# Reading a minibinder interface with an Rv2179c-like exoribonuclease

The target is a 3'-5' exoribonuclease Rv2179c-like domain-containing protein: MRIFYDTEFIDDGRTIDLISIGMVAEDGRELYAVSGEFNVQKLKANPWLVENVWSSLPTRRHEGTRCADCRPSGPGHLDLNHPDVRSRAQIARLVADFILTTPDPQLWAYYSAYDHVALAQLWGPMINLPAGIPMQSDDIVTAAKLAGLTPRNMPKQADGHHNALADARHNRVMAEYIDSVTSR

The starting binder has 71 residues: GVELYFDEDDNFTGYEFYDDDFNSYAFRVMAMYIRDKYGIDAEELKDEETFKKLFEENKEELIKRYKEYRR

The site is mostly loops. Binder helix 1 lies against target Gly36 to Val40 and Leu80 to Gln90, the loop before it meets target Arg66 to Asp69 and His77, and helix 2 faces target Arg60 and His62. Every structure and binding outcome here comes from prediction, not measurement. Each variant is built on, and compared with, the best design so far, called the template.

## Helix 1 and the loop before it

What does R28K+V29I+R35Q do to the starting design? Predicted affinity is far lower, and the template stays. Binder Arg28 hydrogen-bonds to the backbone of target Gly36 and Phe38, and Arg35 to that of Leu80, His82 and Val85, while Val29 only grazes target Glu37. Shorter replacements for the arginines may miss these bonds, but the variant cannot be placed reliably.

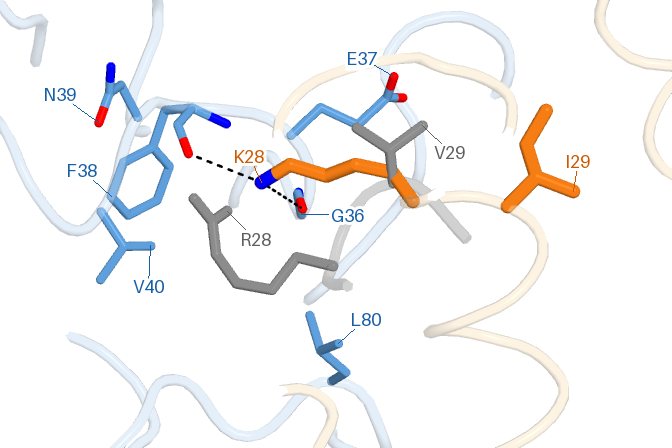
R28K and V29I near target Gly36, Glu37 and Phe38, with old side chains gray, new ones orange and target residues blue. In every panel, a dashed line is a polar contact in that particular model; the description keeps to bonds found in a majority of the models.

Does adding a hydroxyl through F22Y matter? The predicted effect is positive, and this becomes the template. The loop's ring still rests on target His77 and now reaches Cys67, plausibly improving the fit. Elsewhere, binder Arg71 gains a backbone hydrogen bond to target Asn39, and binder Asp19 loses its salt bridge to Arg66.

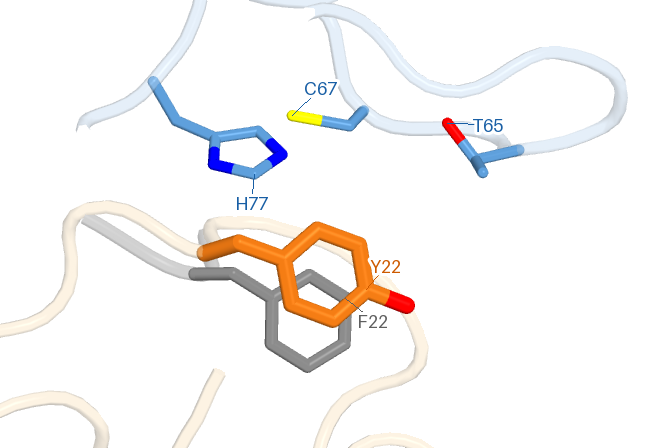
F22Y beside target Cys67 and His77.

How does helix 1 respond to M32L+R35K? Predicted affinity is about the same, so neither mutation is kept. Leucine covers target Gly36, Glu37, Leu80, Arg86 and Ser87 as methionine does, missing only Val85. Lysine holds the backbone of target Leu80 but not Val85. Similar chemistry seems to preserve enough of both roles.

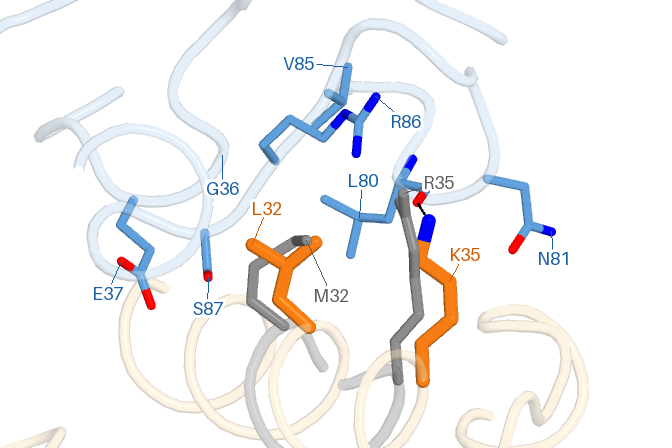
M32L+R35K among target Gly36, Leu80, Val85 and Ser87.

What about Y25N, early in the same helix? The predicted effect is neutral, and the template stands. Tyrosine leans on target Glu37, whereas asparagine hydrogen-bonds to Asn39, Gln41 and the Val40 backbone. Lost packing, including binder Phe27 against target Leu80, may offset the new bonds.

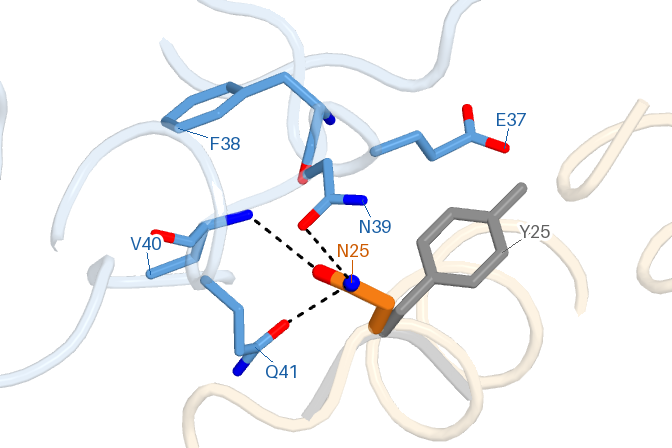
Y25N with target Glu37, Asn39, Val40 and Gln41.

What happens when R35F puts a ring on helix 1? The predicted effect is strongly negative, and Arg35 stays. No dependable bound structure emerges, but phenylalanine's side chain cannot donate hydrogen bonds to the backbone of target Leu80 and Val85. That may be why it fares differently from lysine.

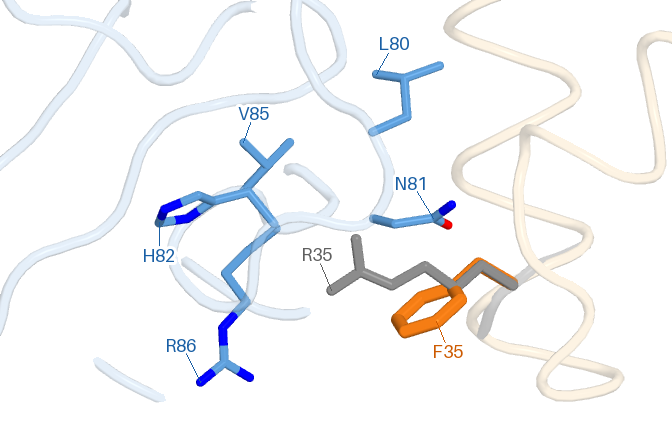
R35F laid onto the template's pose, near target Leu80 and Val85.

## Around target Asn39 and Arg66

How does S24D+Y25N+Y69F fare? Predicted affinity is far higher, and all three mutations enter the template. Binder Asn25 bonds to target Asn39 and the Val40 backbone, while the ring at 69, in helix 3, moves from target Arg88 to Asn39. Position 24 has no lasting contact either way, but its loop regains the salt bridge to target Arg66 and adds a backbone bond from Asp20 to target Ala68. Since Y25N alone is neutral, the gain presumably needs one or both of its companions.

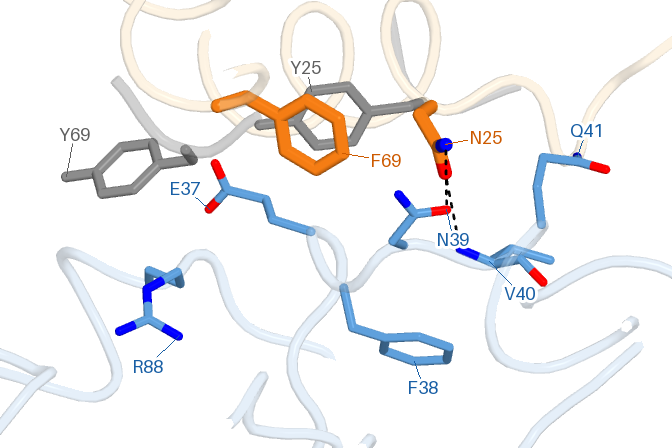
Y25N and Y69F with target Asn39, Val40 and Arg88.

Where does D20N+D21P+E43F lead? It gives far lower predicted affinity and is dropped. In the binder loop, Asn20 loses aspartate's contacts with target Arg66 and Ala68, and Pro21 only brushes the target. In helix 2, Phe43 lies against target Arg60 and His62 without glutamate's salt bridge and hydrogen bond. Any of these changes could contribute.

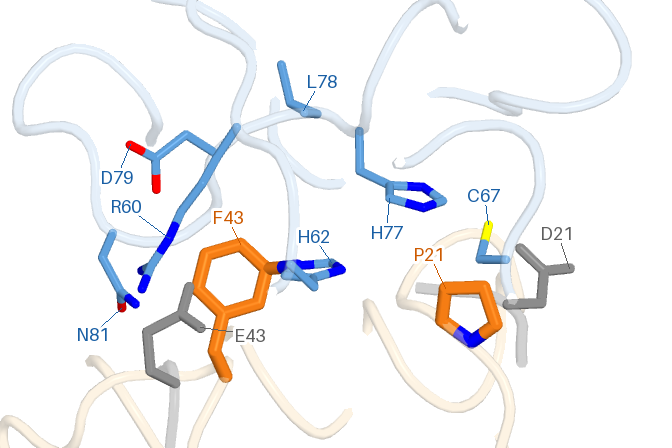
E43F and D21P near target Arg60, His62 and Cys67.

## The patches by target Gly36 and His77

What does a charge on helix 1, from M32K, bring? The predicted effect is large and negative, so Met32 remains. Methionine fits between target Gly36, Glu37, Leu80 and Val85 to Ser87. Lysine probably pays to bury its charge there, close to target Arg86, though the variant's placement is too uncertain to tell.

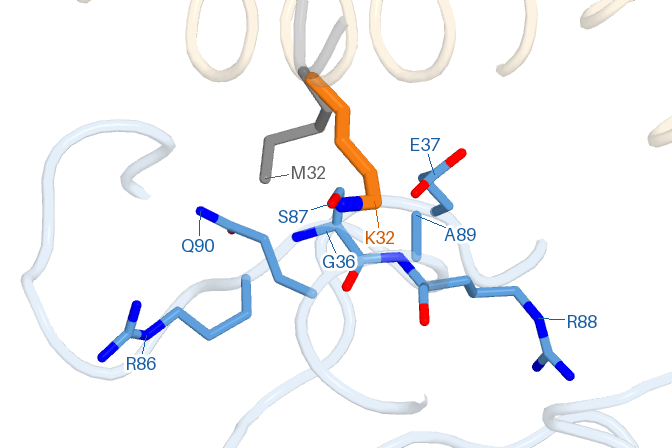
M32K overlaid on the template's pose, by target Gly36, Glu37 and Arg86.

How does the loop take N23A? Predicted affinity is much lower, and the template is unchanged. Binder Asn23 hydrogen-bonds to target Asp69 and the backbone of Gly76 and Leu78, while touching Val40 and His77. Alanine keeps only the His77 contact, suggesting that the amide anchors this loop.

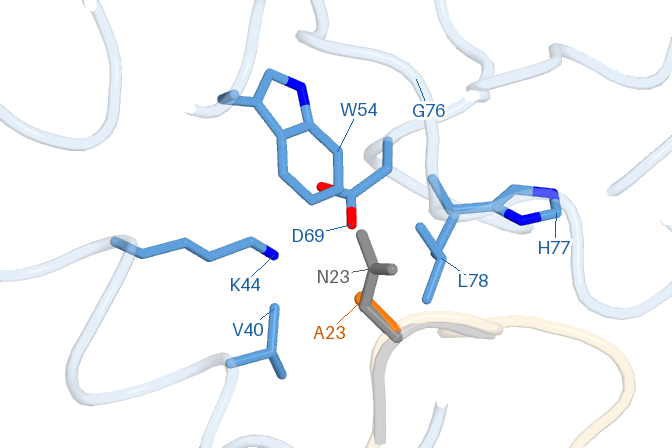
N23A among target Asp69, Gly76, His77 and Leu78.

And D21P on its own? The predicted effect is strongly negative, and Asp21 is retained. Proline removes a close approach to the like-charged target Asp69 but makes no stable contact, and binder Asp19 and Asp20 lose their hold on target Arg66 and Ala68. Its rigid backbone may reshape the loop, which could also explain the earlier triple variant containing it.

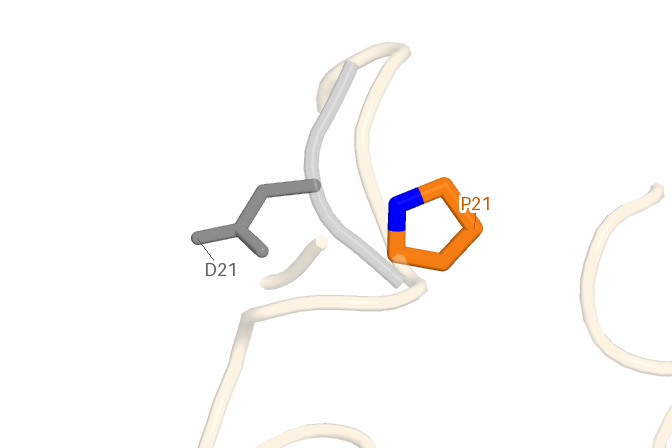
D21P, with the old binder laid onto the new pose.

What follows from changing all three helices with M32H+E43K+F69Q? Predicted affinity is far lower, and none is carried forward. Without a trustworthy pose, the reasons are guesses. Histidine may fit methionine's patch poorly, lysine would face target Arg60 with a like charge, and glutamine gives up the ring against target Asn39.

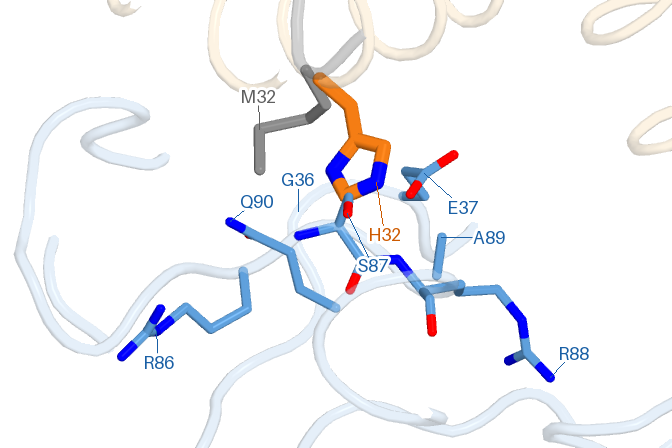
M32H superposed on the template's pose, near target Gly36, Glu37 and Ser87.

## Helix 2 and its surroundings

What is the result of F17Y+K46E? Predicted affinity is higher, making this the new template. Binder Lys46 hydrogen-bonds to target His62 and His77, while Glu46 keeps His62 and forms a salt bridge with Arg60, alongside binder Glu43. Position 17, on a strand, has no persistent target contact in either form. The charge reversal is the likelier cause, though it is not tested alone.

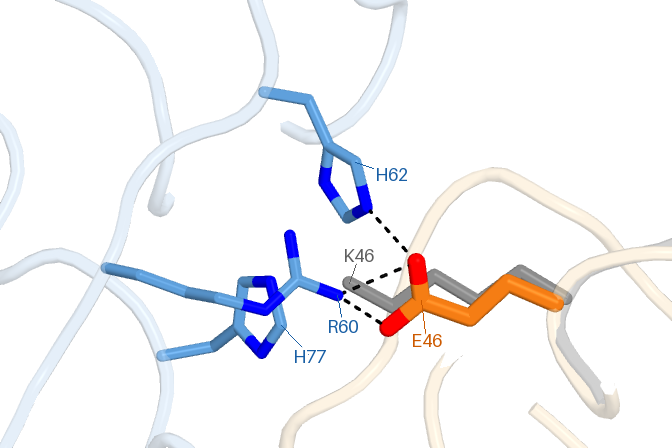
K46E with target Arg60, His62 and His77.

How do the mutations in M32V+A42Q add up? Their predicted effect is negative, and both are set aside. Binder Gln42 keeps alanine's contacts with target Leu80 and Asn81 and adds hydrogen bonds to His77 and the Leu80 backbone. Val32, however, reaches only target Gly36 and Ser87, and binder Asp36 loses its bond to Ser87. The loosening along helix 1 may outweigh the additions.

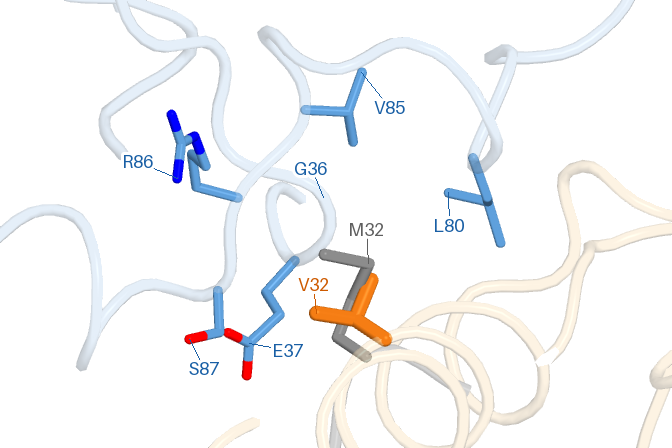
M32V amid target Gly36, Leu80, Val85 and Ser87.

What if N23Y places a larger side chain in the loop? Predicted affinity is far lower, so Asn23 stays. Tyrosine contacts target His62, His77 and Leu80 but makes none of asparagine's hydrogen bonds, and binder Tyr22 loses its packing against both histidines. As with alanine, the missing amide is a likely cause.

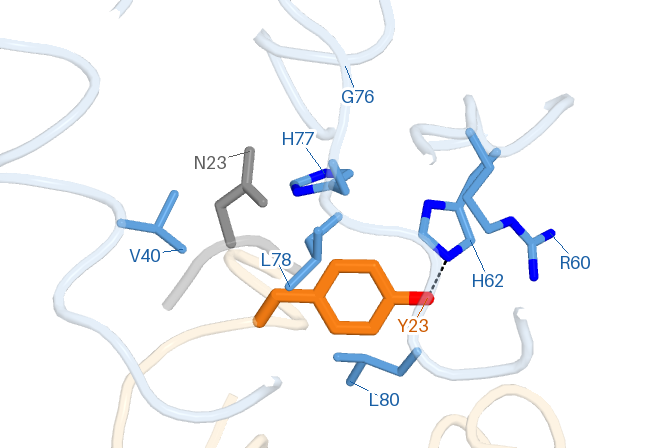
N23Y beside target His62, His77 and Leu80.

Does adding positive charge with Y33K+E44K shift anything? Predicted affinity is essentially unchanged, and the template is kept. Neither position, in helices 1 and 2 respectively, engages the target consistently before or after. A new salt bridge from binder Arg65 to target Glu37 brings no evident benefit.

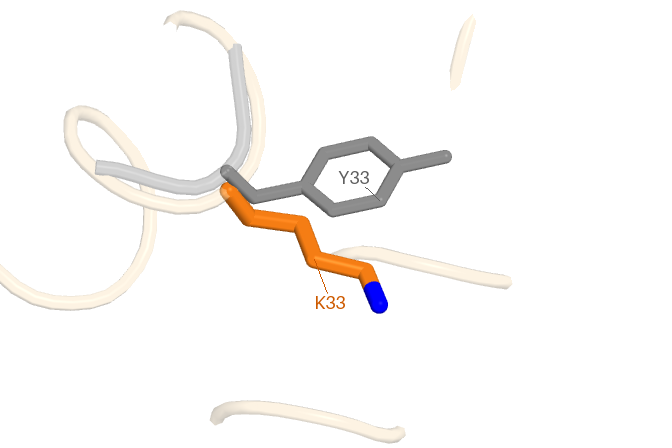
Y33K, with no target residue close enough to draw.

## The whole interface

The best design carries F17Y+F22Y+S24D+Y25N+K46E+Y69F, with a confidently modelled interface and far higher predicted affinity than the start: GVELYFDEDDNFTGYEYYDDDYNDNAFRVMAMYIRDKYGIDAEELEDEETFKKLFEENKEELIKRYKEFRR

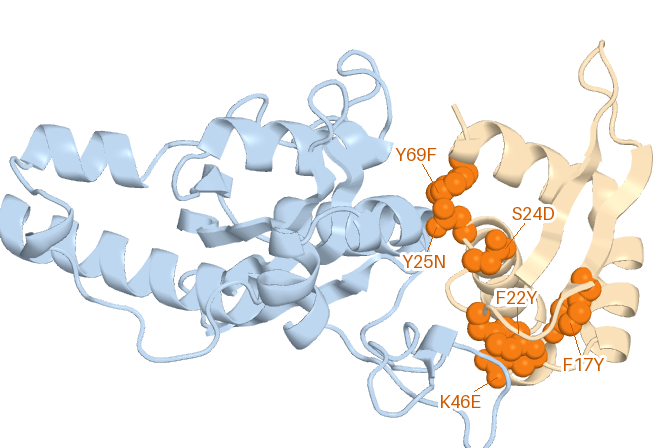
The final complex, with the target pale blue, the binder pale orange and the mutated side chains as orange spheres.

The predictions favor a binder that hydrogen-bonds to the backbone of the target's loops, using asparagine at 23 and a long donor such as arginine at 35. Arg28 appears to do likewise, though it is never changed alone. Position 32 suits a hydrophobic side chain with reach, methionine or leucine.

Around these, they favor tyrosine at 22 against target His77 and acidic side chains at 43 and 46 facing target Arg60. Asp24, Asn25 and Phe69 are favored as a set, with the latter two meeting target Asn39.

They disfavor proline at 21, alanine or tyrosine at 23, lysine at 32 and phenylalanine at 35. Valine or histidine at 32 and loss of the acid at 43 also look unfavorable, though only in variants that carry other mutations.